# Shaping a Nanobody Interface with an SRPBCC Domain Protein

The starting design is a nanobody (VHH) of 119 residues, modelled against an SRPBCC domain-containing protein from Candidatus Marsarchaeota.

Target sequence: MCLVQFEEKIVCDKSTDELWGRVSSLDDFTKYWHGTKHLSYTVNGGAIEADIVFAFGGSGHANIEIDNASRTLTITYVQGPFKGTQKIWVEKGFIASSWNVEFNGVYRLLGGWNEKHFRQGTTNALRRLCGEVTEA

Starting nanobody: QLQLVESGGGLVQPGGSLRLSCEASGFTSSIDAIGWYRQAPGKQRELVAFILSNGFTGYADSVKGRFTISRDNAKNTVYLQMNSLRPEDTAIYYCAAVVTRSRRQYEYWGKGTPVTVSS

Folding the sequences together gives this model.
């Protein structure tokens, strides 16, 4: 089973509006999320679709939902090395992200190999969003 | 005509070595990943090792330290070096490749090469 499923949450004393501005800015996504090498997106009638190149070299396609009321960004990976959801959200005093994805095909070893690295990458991205200095 | 052709299988004694080859032909775009699967009689096909386009590799726990996947881009060929072979490595070994085209993933499979490890 190549399921990657976890949640990371960190304490962050920046305002929810400032954090949400950073999380919801798709043009700056790769500044914070170093597991994504490139993200290009289009907006069609309120729907957001993205083509993604991952740092490990695979490519994927995703639907993105920005919910300002709940301060939640949801990325649904529909084609590529893995499928499922990544959520990123802001609460008072916290920034968090969860992953619930399953790896396909020959990539299944990557999921089992890299769950620890997905956790670390997520924690580092959350720290970057909060303004902390992290390792790359 | 997109093709993956395996070679290098055969009969070997326990503790021996074999090198499998997978030659890819007819692919016009970059291959995202190439992997080796194996299927023993009565068992499900399992992923053994893979290599991504950027050179990243991964291995099933059962073969770590004994098997090595590598790529020769000039020959468009991926190798699986299998050392310290055990009877439980006996299987038909398949090469598989993943290509992304127009936001879709396509899997291509070879016909397989048999490996028998017996005393």
């Amino acid at each position: 089973m190549c399921l990657v499923q976890f949640e990371e949450k960190i304490v962050c004393d920046k305002s929810t509006d400032e954090l949400w501005g950073r999380v919801s800015s798709l043009d700056d996504f790769t500044k914070y999320w170093h597991g994504t090498k490139h993200l290009s997106y289009t907006v069609n009638g309120g729907a957001i679709e993205a083509d993604i190149v991952f740092a490990f070299g695979g490519s994927g396609h995703a639907n993105i939902e920005i919910d300002n009321a709940s301060r939640t960004l949801t990325i649904t990976y529909v084609q590529g090395p893995f499928k499922g959801t990544q959520k990123i959200w802001v609460e008072k005093g916290f920034i968090a992200s969860s992953w619930n994805v399953e790896f396909n095909g020959v990539y299944r070893l990557l999921g089992g190999w890299n769950e620890k690295h997905f956790r670390q990458g997520t924690t580092n991205a959350l720290r970057r969003l909060c303004g902390e200095v992290t390792e790359a | 005509q997109l093709q993956l052709v395996e070679s290098g299988g055969g009969l070997v004694q326990p503790g021996g070595s074999l090198r499998l080859s997978c030659e890819a032909s007819g692919f016009t775009s970059s291959i995202d990943a190439i992997g080796w699967y194996r299927q023993a009689p009565g068992k499900q096909r399992e992923l053994v090792a893979f290599i991504l386009s950027n050179g990243f590799t991964g291995y099933a726990d059962s073969v770590k330290g004994r098997f090595t996947i590598s790529r020769d881009n000039a020959k468009n060929t991926v190798y699986l070096q299998m050392n310290s072979l055990r009877p439980e490595d006996t299987a038909i070994y398949y090469c598989a490749a993943v290509v992304t085209r127009s936001r879709r993933q396509y899997e291509y499979w070879g016909k397989g090469t048999p490996v028998t490890v017996s005393s």

All structures and binding effects described here are inferred by computation, not measured. Residues are numbered sequentially along each chain, without an antibody numbering scheme.

The nanobody sits against a hydrophobic helical patch and the loops and strands beside it. Its framework residues Tyr37 and Leu47, with Phe50 of CDR2 and Val98 of CDR3, gather around target Val106. Further along CDR2, Leu52 and Asn54 meet the loop carrying target Phe56, while the binder's own Phe56 lies against target Leu110 and Trp113. CDR3 also covers a more polar area, where binder Arg103 pairs with target Glu49 and Asp51.

Each step mutates the running best, which is initially this design.

## Step 1: Gly58Tyr and Arg103Gln

Gly58Tyr in CDR2 together with Arg103Gln in CDR3 gives what is predicted to be a worse binder. Beforehand, binder Gly58 only grazes target Leu109, while Arg103 forms salt bridges with target Glu49 and Asp51 and rests on His61. The mutations add a bulky ring at one site and remove a charge at the other. The variant cannot be placed reliably on the target, so its contacts are unknown and neither mutation can be singled out. The starting design remains the running best.

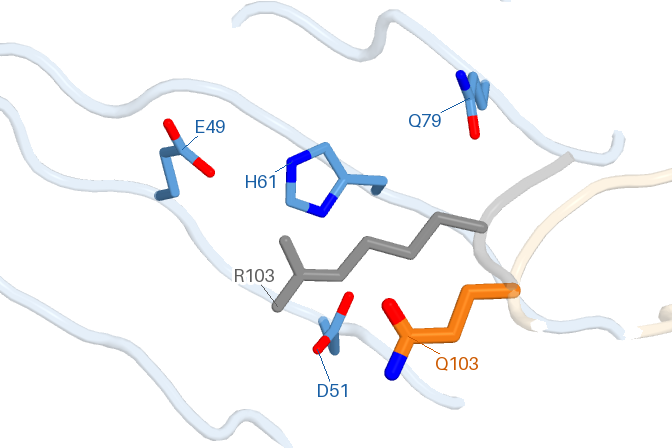
Arg103Gln near target Glu49, Asp51 and His61, with the variant laid onto the earlier pose, the old side chain in gray, the new one in orange and target residues in blue. Throughout, dashed lines are the polar contacts of just the one model drawn; the text follows the consensus of the predictions, so the two can differ.

## Step 2: Leu52Ser

Predicted affinity after Leu52Ser, in CDR2, stands far above that of the running best. Leucine lies against target Phe56 and Tyr107, whereas serine forms a hydrogen bond to the backbone of target Phe56. In addition, binder Phe56 now packs against target Phe56. A plausible reading is that a small hydroxyl side chain satisfies the loop's backbone and leaves room for the aromatic residues to meet. Leu52Ser is carried forward.

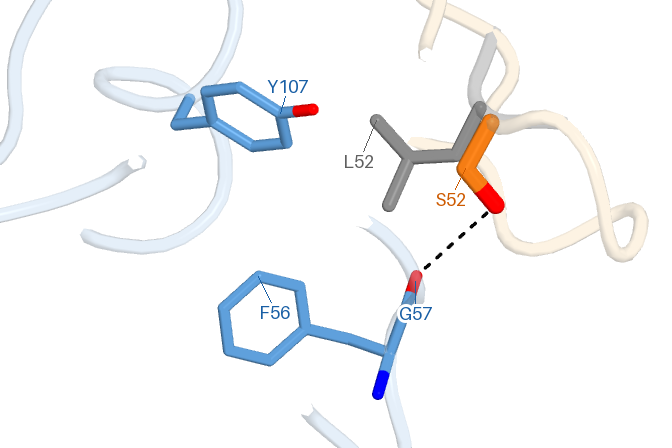
Leu52Ser beside target Phe56, Gly57 and Tyr107.

## Step 3: Asn54Ala and Arg103Pro

The pairing of Asn54Ala in CDR2 and Arg103Pro in CDR3 appears beneficial to modelled binding. In the running best, Asn54 hydrogen bonds to the backbone of target Ala55 and touches Gly57; alanine instead sets its methyl group against target Phe56. Proline gives up arginine's salt bridges and its hydrogen bond to target His61, but still lies against that histidine. Next door, binder Ser102 gains a hydrogen bond to target Asp51.

The salt bridges are therefore dispensable in this setting. Exposed ion pairs often contribute little because water competes for them, and proline may stiffen the loop, although the gain cannot be assigned to either mutation alone. Both are kept.

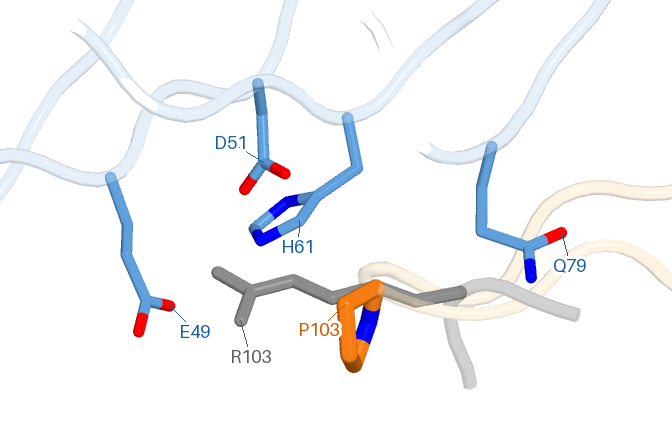
Arg103Pro with target Glu49, Asp51, His61 and Gln79.

## Step 4: Ser52Arg and Phe56Ile

The CDR2 substitutions Ser52Arg and Phe56Ile greatly reduce predicted affinity for the target. No dependable pose emerges to compare with the old one, in which Ser52 bonds to the target backbone and binder Phe56 meets target Phe56 and Trp113. Arginine may be too large for serine's place, and branched isoleucine may cover the aromatic surface poorly, but these effects are not separated. Both mutations are dropped.

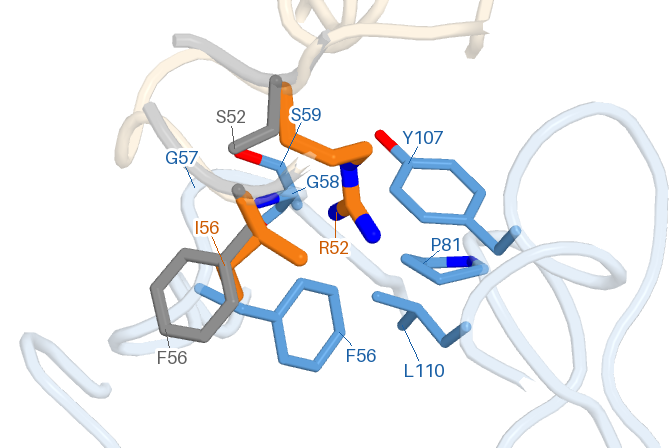
Ser52Arg and Phe56Ile, superimposed on the earlier pose, near target Phe56, Gly57, Tyr107 and Leu110.

## Step 5: Ser102Gly

The computed effect of Ser102Gly, in CDR3, on binding is negative. Serine hydrogen bonds to target Asp51, which glycine scarcely reaches. A hydroxyl is a good partner for a carboxylate, so its removal probably explains the decline, perhaps along with the flexibility that glycine brings to a loop. Ser102 stays.

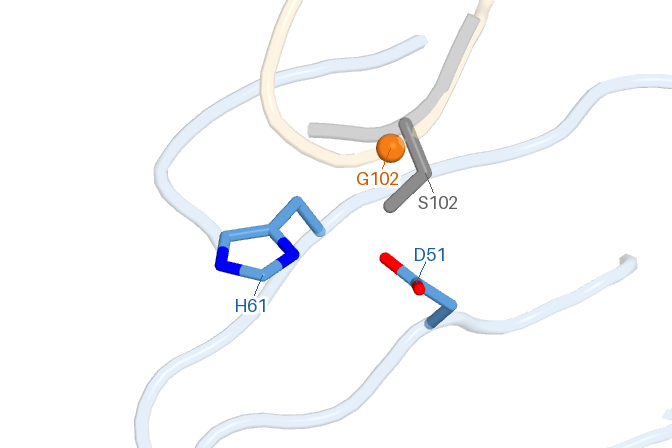
Ser102Gly next to target Asp51 and His61.

## Step 6: Gly35Asn and Phe56Leu

With Gly35Asn in CDR1 and Phe56Leu in CDR2, the design is expected to be a much worse binder. Asparagine packs against target Val106, which glycine only brushes. Leucine keeps the contacts with target Phe56 and Trp113 and adds Leu110. Elsewhere, however, binder Tyr37 loses its packing against target Val106, and binder Gln105 its packing against target Gly80. The new side chain at position 35 may crowd the site around Val106, though leucine could share the responsibility. Neither mutation is kept.

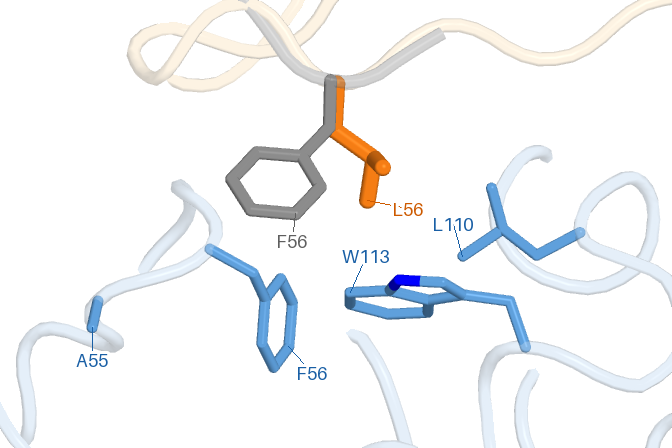
Binder Phe56Leu with target Ala55, Phe56, Leu110 and Trp113.

## Step 7: Asp32His

Modelled affinity after Asp32His, in CDR1, stands far below that of the running best. Both side chains lie against target Gly58, so the contacts do not explain the drop. A glycine leaves the target's backbone exposed, and a short carboxylate may suit that surface better than a larger ring. Asp32 is retained.

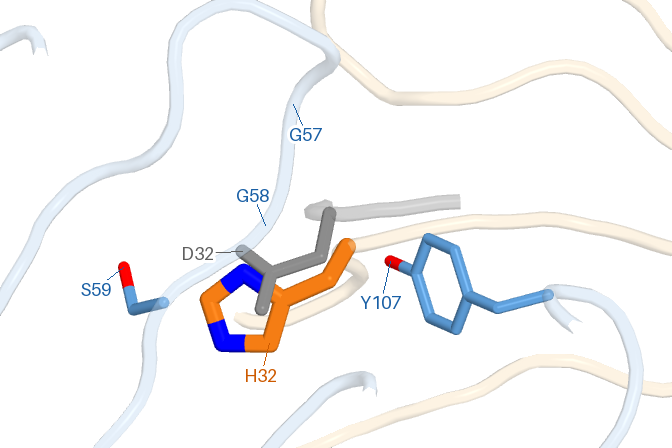
Asp32His alongside target Gly57, Gly58, Ser59 and Tyr107.

## Step 8: Ser52Asp

Ser52Asp, in CDR2, appears strongly detrimental to predicted binding. Serine bonds to the backbone of target Phe56, but the variant's placement is too uncertain to assign contacts. Aspartate is larger, is costly to strip of water and, when charged, cannot donate a hydrogen bond from its side chain. Any of these properties could matter so close to the target loop. The running best is unchanged.

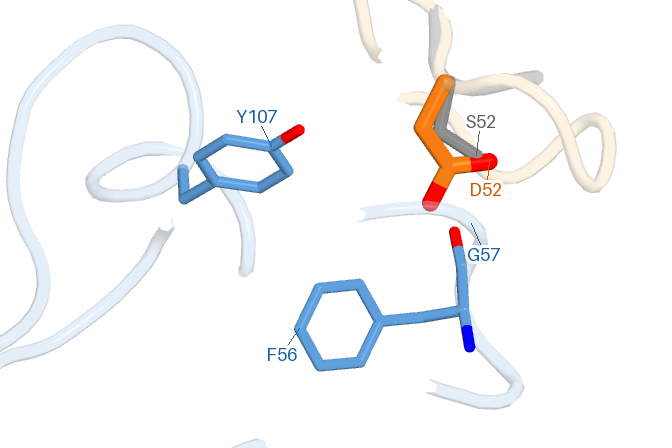
Ser52Asp, overlaid on the earlier pose, with target Phe56, Gly57 and Tyr107.

## Step 9: Phe56Met

The Phe56Met substitution in CDR2 is roughly neutral with respect to computed affinity. Methionine preserves the packing against target Phe56 and Trp113 and also reaches Leu110. This suggests that the position needs no aromatic ring, since a long, flexible, nonpolar side chain serves about as well. With no clear gain, the binder keeps Phe56.

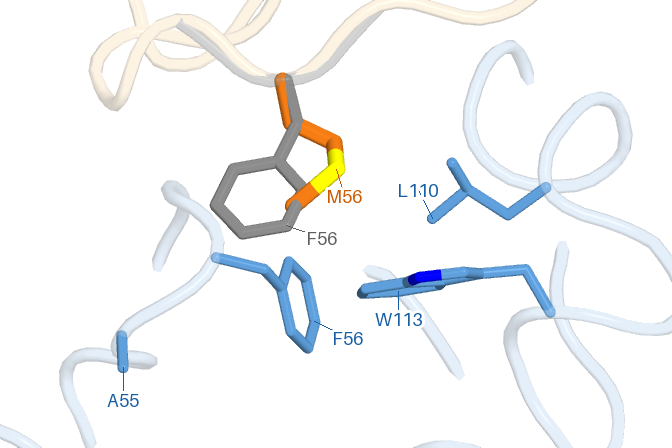
Binder Phe56Met among target Ala55, Phe56, Leu110 and Trp113.

## Step 10: Ala54Ile

The predicted effect of Ala54Ile, in CDR2, on binding is negative. Isoleucine retains alanine's contact with target Phe56 and extends to Gly57, so no lost contact accounts for the result. Its branched bulk may be awkward where the binder and target loops approach each other. Touching more of the target does not guarantee a better fit, and Ala54 stays.

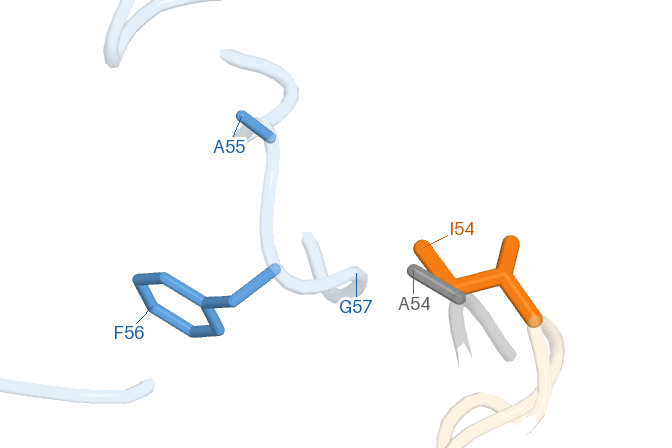
Ala54Ile beside target Ala55, Phe56 and Gly57.

## Step 11: Asp32Asn and Ala33Ser

Asp32Asn and Ala33Ser, neighbours in CDR1, yield a design modelled as a worse binder. Locally little changes: position 32 still rests on target Gly58, and position 33 still only skims target Val106 and Tyr107.

The differences lie elsewhere. Binder Ser52 gains contact with target Tyr107, and Ser53 bonds to the backbone of target Gly58. Meanwhile binder Tyr37, Thr100 and Gln105 lose their packing against target Val106, Ser59 and Gly80, respectively. The pair may tilt the nanobody toward CDR2 at the expense of the framework and CDR3. Both mutations are discarded.

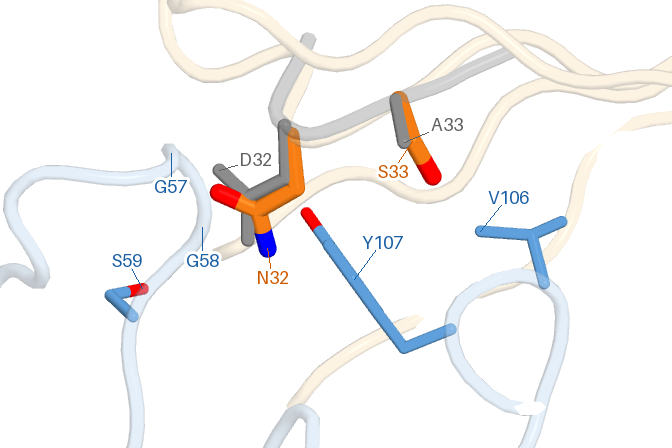
Asp32Asn and Ala33Ser with target Gly58, Ser59, Val106 and Tyr107.

## Step 12: Phe50Tyr

Computed affinity after Phe50Tyr, in CDR2, stands below that of the running best. Either ring contacts target Val106, Leu109 and Leu110, so the contacts alone give no reason. These aliphatic side chains offer a hydroxyl no hydrogen-bonding partner, and tyrosine may pay a price for bringing one near them. Phe50 is kept.

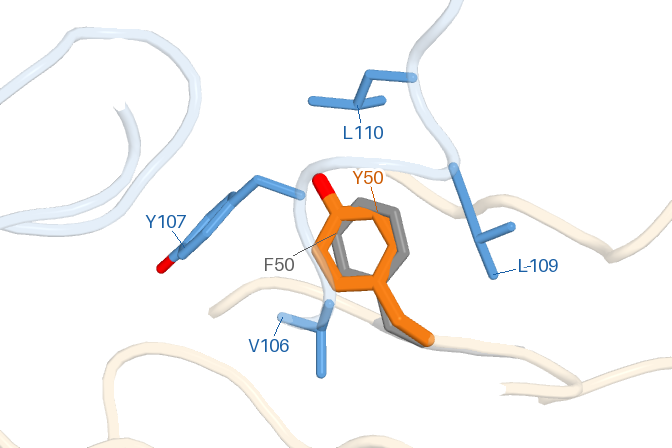
Phe50Tyr against target Val106, Tyr107, Leu109 and Leu110.

## Step 13: Phe50Leu

Phe50Leu appears detrimental to modelled binding. Leucine reaches the same aliphatic target residues, and binder Ala33 gains packing against target Tyr107. Again the contacts do not reveal the cause, but the smaller side chain may fill the space over the helical patch less completely than a flat ring. The running best retains phenylalanine.

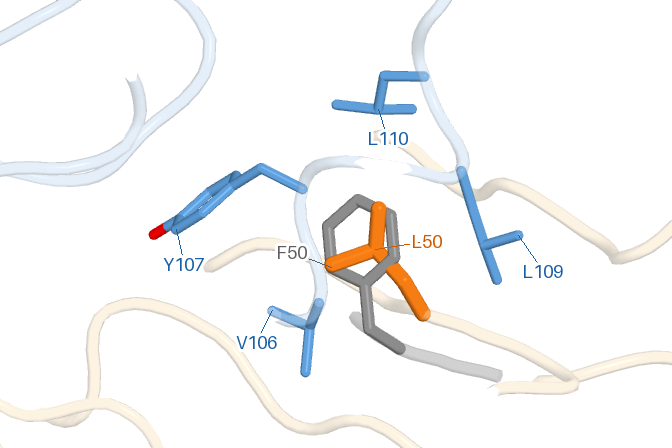
Phe50Leu against target Val106, Tyr107, Leu109 and Leu110.

## Step 14: Ser53Asn

The Ser53Asn substitution in CDR2 enhances predicted affinity for the target. Serine hydrogen bonds to the backbone of target Gly57, whereas asparagine bonds to that of Gly58. Binder Asp32 also gains a hydrogen bond to the backbone of target Ser59. The longer amide side chain seems better placed along this glycine-rich strand, allowing CDR1 and CDR2 to engage it together. Ser53Asn is carried forward.

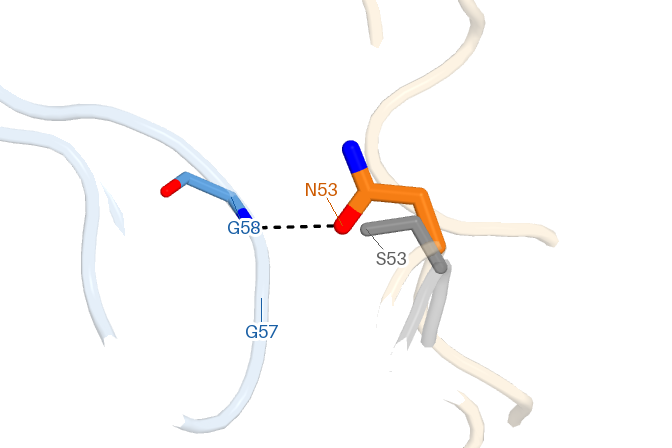
Ser53Asn next to target Gly57 and Gly58.

## Step 15: Ser52Thr

The expected effect of Ser52Thr, in CDR2, on binding is negative. Threonine preserves the hydrogen bond to the backbone of target Phe56, so that contact cannot explain the difference. Its extra methyl group may crowd the site, an inference consistent with the poorer showing of the other larger residues tried here. Ser52 stays.

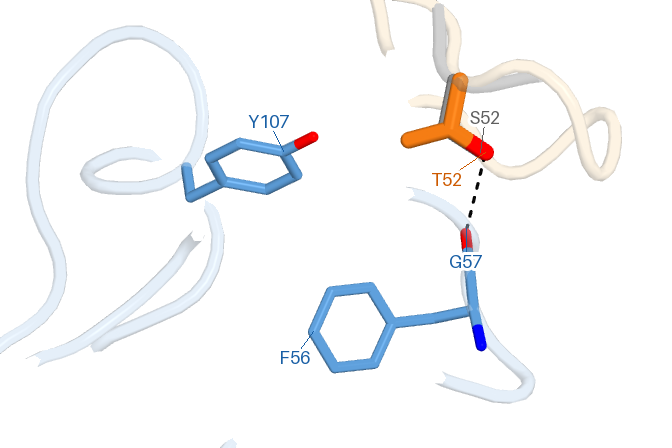
Ser52Thr beside target Phe56, Gly57 and Tyr107.

## The resulting design

The overall best design is the one from step 14. It carries Leu52Ser, Ser53Asn, Asn54Ala and Arg103Pro, has a confidently modelled interface, and is predicted to bind far better than the starting nanobody.

Final sequence: QLQLVESGGGLVQPGGSLRLSCEASGFTSSIDAIGWYRQAPGKQRELVAFISNAGFTGYADSVKGRFTISRDNAKNTVYLQMNSLRPEDTAIYYCAAVVTRSPRQYEYWGKGTPVTVSS

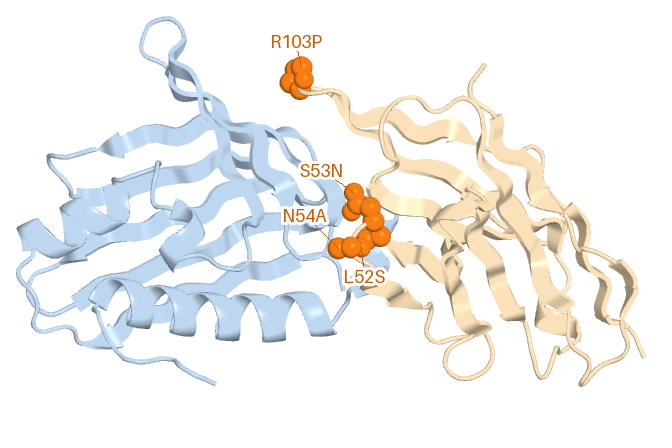
The whole final complex, with the target in pale blue, the binder in pale orange and side chains that differ from the start as orange spheres.

## What this target wants from a binder

Over the target's helical patch, the predictions favor hydrophobic cover. Binder Tyr37, Leu47, Phe50 and Val98 surround target Val106, with phenylalanine preferred to tyrosine or leucine at position 50. At binder position 56, either phenylalanine or methionine suits target Phe56 and Trp113.

Along target Phe56 to Ser59, they favor compact polar side chains that bond to the backbone: binder Ser52, Asn53 and Asp32, with a small Ala54 alongside. In CDR3, they favor a hydroxyl at position 102 facing target Asp51, and they accommodate Pro103 against target His61 without any salt bridge.

The changes to avoid are anything larger than serine at binder position 52, histidine at 32, isoleucine at 54 and glycine at 102. Replacing binder Ala33, Gly35 or Gly58 also calls for caution, although each was changed only alongside another mutation.